Mutating a nanobody against a Roadblock/LAMTOR2 domain protein

The target is a Roadblock/LAMTOR2 domain-containing protein from an unclassified Symploca.

Target sequence: MKSYSDSEDILNALEILFDWFITRTIGIDGIALVLNSNIIARSERSEEEFDTTVIASLLANLSETTIETLGDNINLCYVNLITQNANGELQAWTIVYPYENYRLIFSGKIDREKKIQLDQAVDSYVQDLVPLIKSYDNIT

Starting nanobody, numbered sequentially along the chain: QVQLVESGGGLVQPGGRLRLSCAASGFNINYAEIQWYRQSPGTERELVAAIPFSGTLIDYGDSVKGRFTISRDNAKTTVYLEMNSLKPEDTATYYCSARYSKGNYWGRGTQVTVSS

The two are predicted to dock like this:
Amino acid sequence: MKSYSDSEDILNALEILFDWFITRTIGIDGIALVLNSNIIARSERSEEEFDTTVIASLLANLSETTIETLGDNINLCYVNLITQNANGELQAWTIVYPYENYRLIFSGKIDREKKIQLDQAVDSYVQDLVPLIKSYDNIT
Amino acid sequence: QVQLVESGGGLVQPGGRLRLSCAASGFNINYAEIQWYRQSPGTERELVAAIPFSGTLIDYGDSVKGRFTISRDNAKTTVYLEMNSLKPEDTATYYCSARYSKGNYWGRGTQVTVSS
């Protein structure tokens, strides 16, 4: 089917762009596109892994906590999480809600001083990714 | 099958201009990143320019930045490299390359010689 071939081409194009962003941005070591709790496109450095079960649980808990606390007329747009391990190493997780049931997750090691630059880069990259996500949605 | 065919190379004097073309067939160029590489004898291939399917995401090698311009015409399935202010050190075989799906594909190359 031509539409099935086009949908896989779009996901592969997204992964090419993920690799572009990873190789050019300190603080982005992995990017994943999630639809209905499933990672449908990803790219990451060899030392970085996305655990599908952890990601699905995080996204579900964020949605459920928001509804329970703030009501069902409030929608998440953007979530930043910065974690620190026992060695003092910082990890940034940025979750973007770009369109419908899609979620973009950016992950990477950061310095505190570069957080503003990272946020600006992610915003720009999301603008580049949204058209492809919409194209994928329109044919699936 | 994926094919990339370069053209537009030749002999040019220092300070001159050339336009290279990369004609692509056998795949959907809208979902491919196109790259230009160059190689002189005895050296490794060097990235010259890269353009993914979005025209706002462009990368240039440091030695050509400001002098070369990559562009794409998806309707003609062609990618161009406009080379200005050419120097003798730009002499090389220039290759068109595509990242598409899970593969990397290469043309046969076109020679550019910058000499007085």

All structures here are computed, and every effect on binding is a judgment drawn from a structure prediction model's rating of the interface, not a measurement.

1. With the starting nanobody as the template, the CDR2 mutation D59Y ranks worse. The aspartate lies against target W20 and forms a salt bridge with target R24. Tyrosine still meets the tryptophan but loses the arginine, and binder F53 slips off target A13. An aromatic ring seems a poor trade for the charge pair.

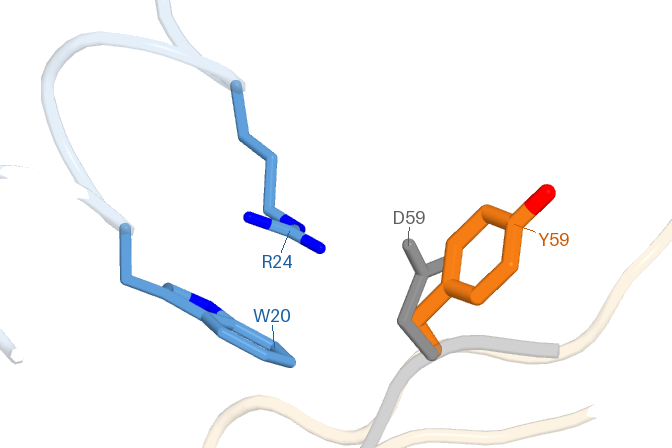
D59Y, with the old side chain in gray, the new one in orange, and target W20 and R24 in blue. The close-ups each come from a single predicted structure, whose polar contacts are dashed; the text follows the consensus of the predictions, so the two can differ.

2. Y31R, in CDR1, scores below the template. The tyrosine covers D9, I10 and A13 on a target helix, whereas arginine reaches only I10 and A13. Binder S54 and T56 pick up contacts, while binder D59 packs less closely on target R24. A flat ring probably fits this stretch of helix better than a flexible, charged chain.

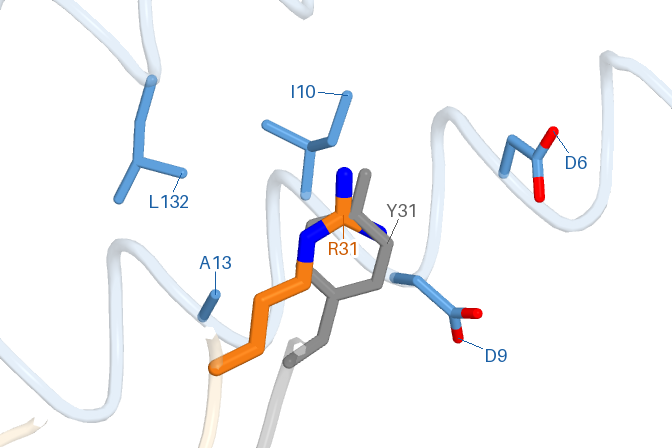
Y31R beside target D6, D9, I10, A13 and L132.

3. The CDR3 mutant S101G ranks far better and becomes the template. Glycine gives up the serine's hydrogen bond to target N12 and only grazes the surface, but other binder residues gain: Y100 packs against target Y4, the K102 backbone hydrogen-bonds to that same tyrosine, and V2 meets target M1. Removing the side chain may give the loop the room or backbone freedom to settle against the target's N-terminal segment.

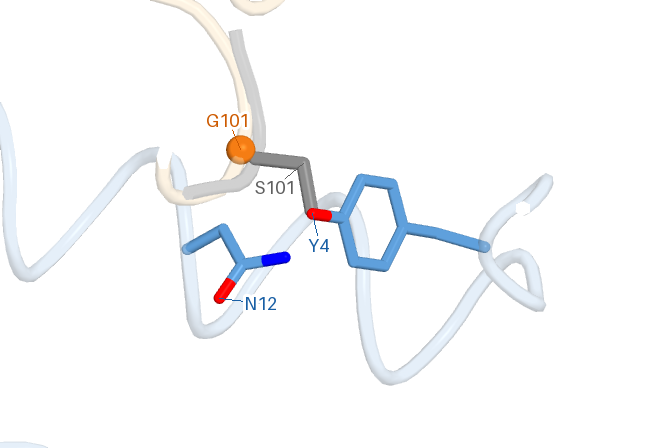
S101G with target Y4 and N12.

4. Y31K and E33D together, both in CDR1, score far below the template. Binder Y31 had rested on target D9, I10, A13 and L132, and E33 had brushed target I16, W20 and R24. The model cannot place the mutant with confidence, so its contacts are unknown. Loss of the ring is a plausible cause, given Y31R, but the two mutations cannot be separated.

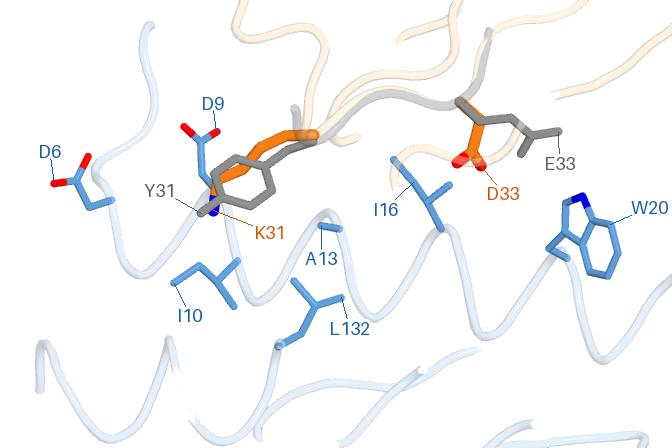
Y31K and E33D laid onto the template's pose, with target D6, D9, I10, A13, I16, W20 and L132.

5. Combining F27T in CDR1 with I58A in CDR2 makes the nanobody far less likely to bind, by the model. Position 27 loses a faint contact with target M1, and position 58 stays at the fringe of target W20. The clearer losses lie elsewhere: binder F53 leaves target I16, and binder Y100 stops packing on target Y4 and D9. One or both of the original hydrophobic residues may support the binding loops from behind.

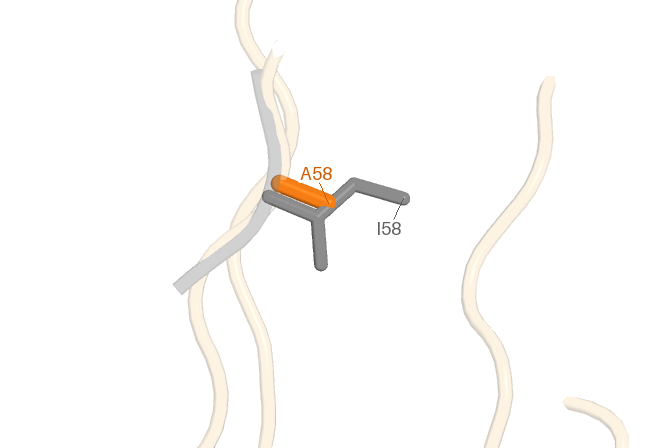
I58A, with no target residue near enough to be drawn.

6. G101F, in CDR3, ranks far worse. Phenylalanine touches more of the target than glycine does, lying against Y4, E8 and N12 and making a backbone hydrogen bond to N12. However, binder K102 loses its hydrogen bonds to target Y4 and N12, and binder F53 loses target I16. Bulk here appears to displace interactions worth more than those it adds.

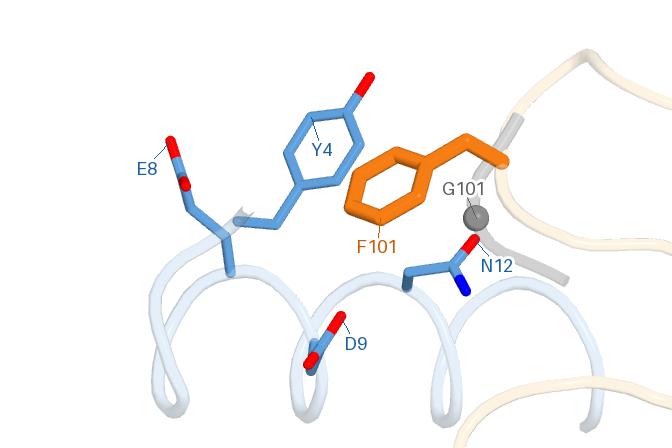
G101F among target Y4, E8, D9 and N12.

7. The CDR2 pair P52S and F53V scores above the template and is carried forward along with S101G. Serine keeps the proline's contact with target W20 but not L17. Valine keeps the phenylalanine's contacts with target I16 and L17 but not A13 or L132. Meanwhile, binder T56 gains a hydrogen bond to target D128. A less bulky, less constrained loop may sit better on this hydrophobic surface, although neither mutation can be credited alone.

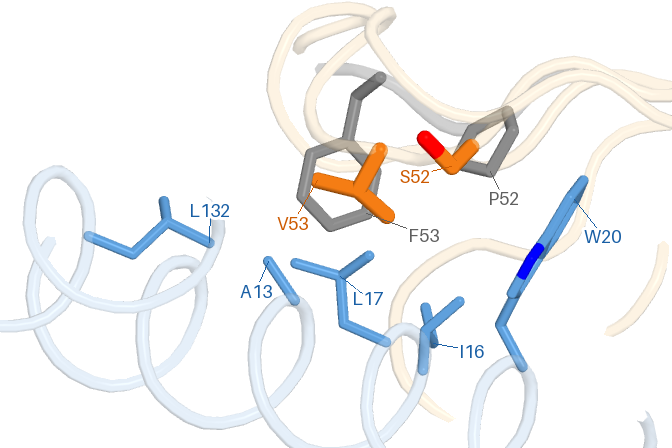
P52S and F53V with target A13, I16, L17, W20 and L132.

8. A mutant with I58T in CDR2 and R99K in CDR3 ranks about level with the template and is not kept. Threonine, like isoleucine, only skims target W20. Lysine packs less against target D19 than arginine does, but preserves the salt bridge to it and the contact with target I16, which may be what matters at this position.

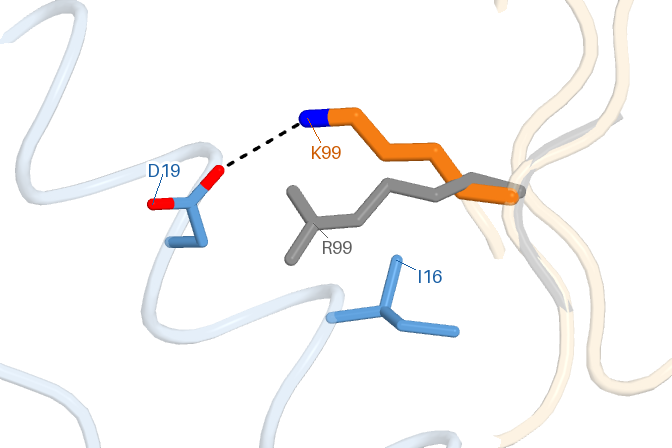
R99K next to target I16 and D19.

9. A50D, in CDR2, leaves the ranking essentially unchanged, so alanine stays. Aspartate maintains the contact with target W20 and adds a salt bridge to target R24. That arginine already pairs with binder D59, and the cost of stripping water from another carboxylate may cancel any benefit.

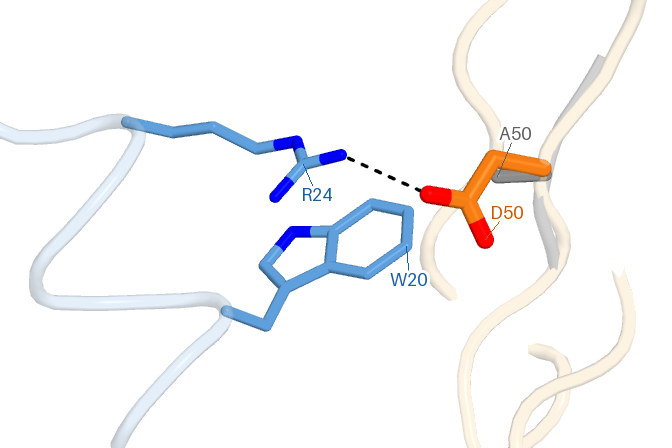
A50D with target W20 and R24.

10. N28T in CDR1, paired with I58T in CDR2, scores about the same as the template, which is retained. Position 28 loses a glancing contact with target D9, and position 58 remains marginal to target W20. Both seem to tolerate threonine. This casts some suspicion on F27T in mutant 5, though alanine at 58 need not behave like threonine.

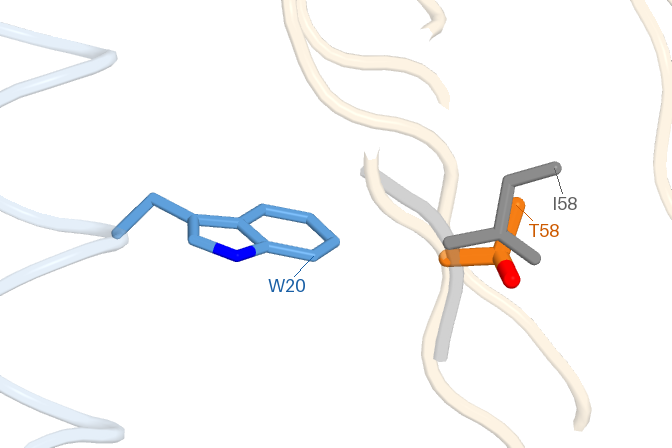
I58T near target W20.

11. With Y100N and Y105A in CDR3, the model finds binding far less likely. Binder Y100 had packed against target Y4 and D9 and hydrogen-bonded to D9, while asparagine merely grazes target N12 and I16. Alanine at 105 loses target M1. Contacts also shift in the other loops, with both gains and losses. One or both tyrosines probably anchor CDR3 at the target's N-terminal end.

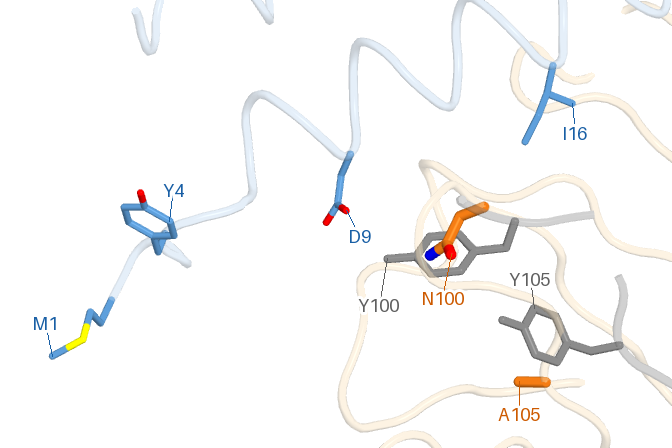
Y100N and Y105A with target M1, Y4, D9 and I16.

12. The CDR2 mutation S54T ranks on a par with the template and is not adopted. Serine only brushes target L17 and D128, whereas threonine packs against D128 and hydrogen-bonds to it. A polar contact like this may do little more than replace one with water.

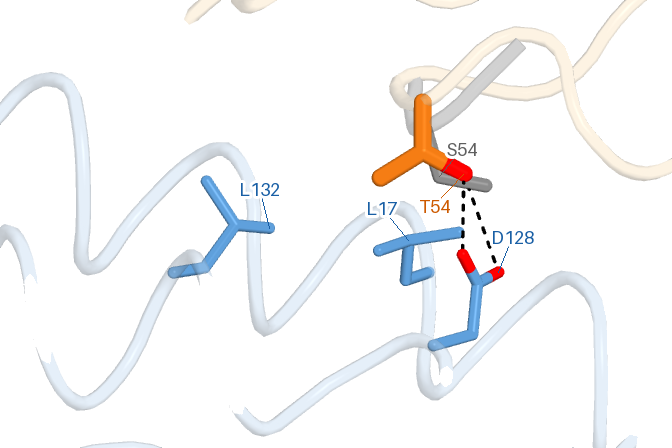
S54T beside target L17, D128 and L132.

13. Y31V with E33L, both in CDR1, ranks worse. Valine retains target D9 but gives up the tyrosine's reach to I10, A13 and L132, while leucine meets target I16 and W20 just as glutamate does. CDR2 gains contacts with target D128 and L132, but binder V53, R99 and Y100 lose packing on target I16, D19 and Y4, respectively. The smaller footprint at 31 is the likelier cause, though it is not isolated here.

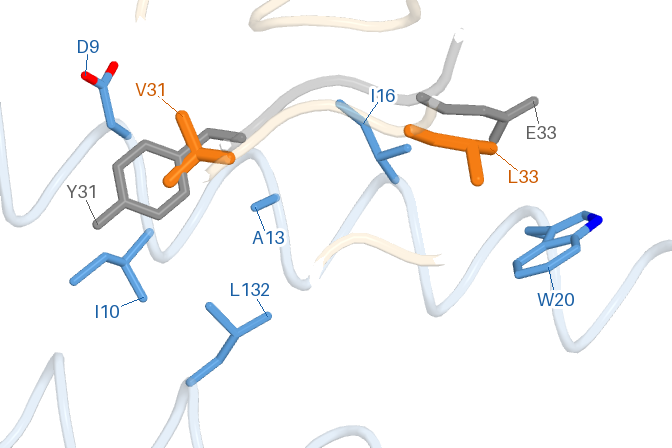
Y31V and E33L with target D9, I10, A13, I16, W20 and L132.

14. R99K alone, in CDR3, is about as likely to bind as the template, by the model, and arginine stays. As in mutant 8, lysine holds the contact with target I16 and the salt bridge to target D19 while packing less on that aspartate. Either long, positively charged side chain appears to serve.

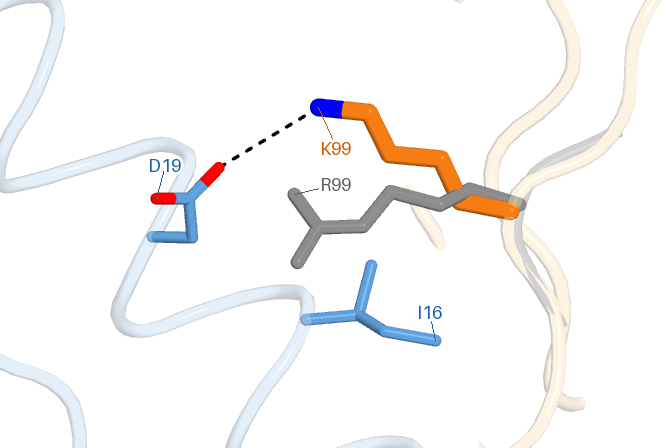
R99K facing target I16 and D19.

15. T56R, in CDR2, scores roughly even with the template and is not carried forward. Arginine exchanges the threonine's hydrogen bond to target D128 for packing and a salt bridge, and also hydrogen-bonds to the side chain and backbone of target S124. The cost of immobilizing a long side chain may offset these additions.

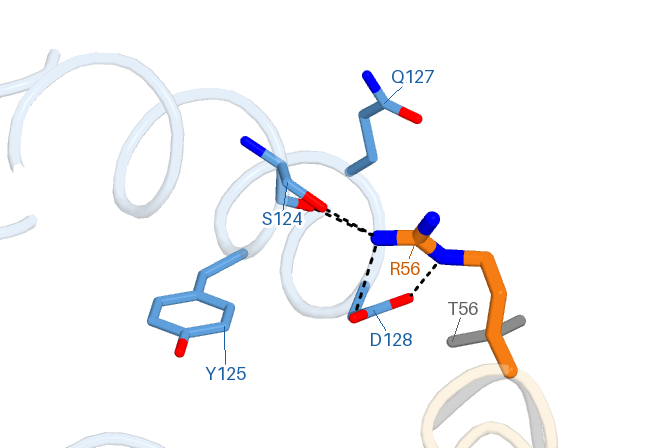
T56R with target S124, Y125, Q127 and D128.

16. S52Y in CDR2 together with G101H in CDR3 falls far below the template. Tyrosine adds a hydrogen bond to target W20, but binder E33 and A50 lose their packing on that tryptophan, and binder Y31 loses target L132. Histidine, unlike glycine, lies against target Y4, E8 and N12 and hydrogen-bonds to D9. Crowding at 101 would agree with G101F, but the larger residue at 52 may also contribute.

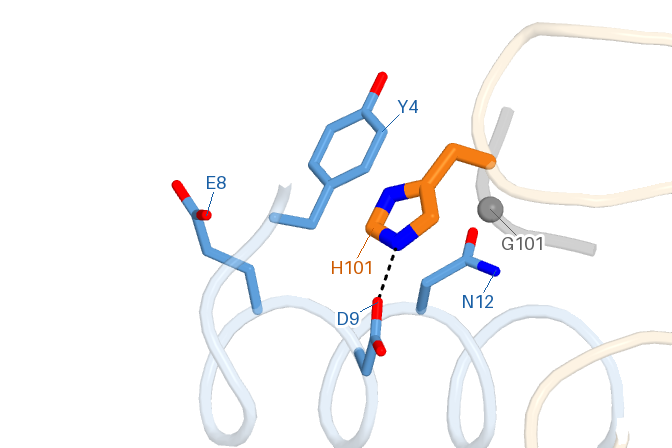
G101H among target Y4, E8, D9 and N12.

The best design is mutant 7, which carries P52S, F53V and S101G. It ranks far better than the starting nanobody, and its interface is predicted with confidence.

Final sequence: QVQLVESGGGLVQPGGRLRLSCAASGFNINYAEIQWYRQSPGTERELVAAISVSGTLIDYGDSVKGRFTISRDNAKTTVYLEMNSLKPEDTATYYCSARYGKGNYWGRGTQVTVSS

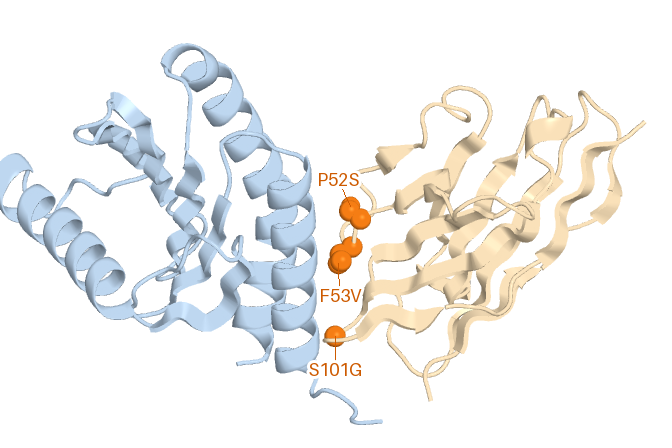
The whole final complex, with the target in pale blue, the binder in pale orange and the side chains that differ from the start as orange spheres.

Against this target, the predictions favor a binder that covers the hydrophobic helical face formed by I16, L17, W20 and F21 and pairs with the charges around it. Binder E33, A50, S52, V53 and L57 supply the cover, with serine and valine preferred as a pair over proline and phenylalanine at 52 and 53. Around them, the model favors an acid at binder position 59 for target R24, accepts arginine or lysine at 99 for target D19, and accepts threonine or arginine at 56 for target D128.

Toward the target's N terminus, the predictions favor tyrosine at binder position 31 and keeping the tyrosines at 100 and 105, which are tested only together. The clearest preference is for glycine at 101, which appears to let binder Y100 and K102 reach target Y4 while K102 also pairs with target E15.

The changes to avoid, by the model, are bulk at binder position 101, removal of those tyrosines, loss of the salt bridge at 59, and shrinking binder F27 and I58 together. Extra polar contacts from binder positions 50, 54 or 56 bring no predicted gain, so a new contact is best weighed against what it may cost and what happens to its neighbors.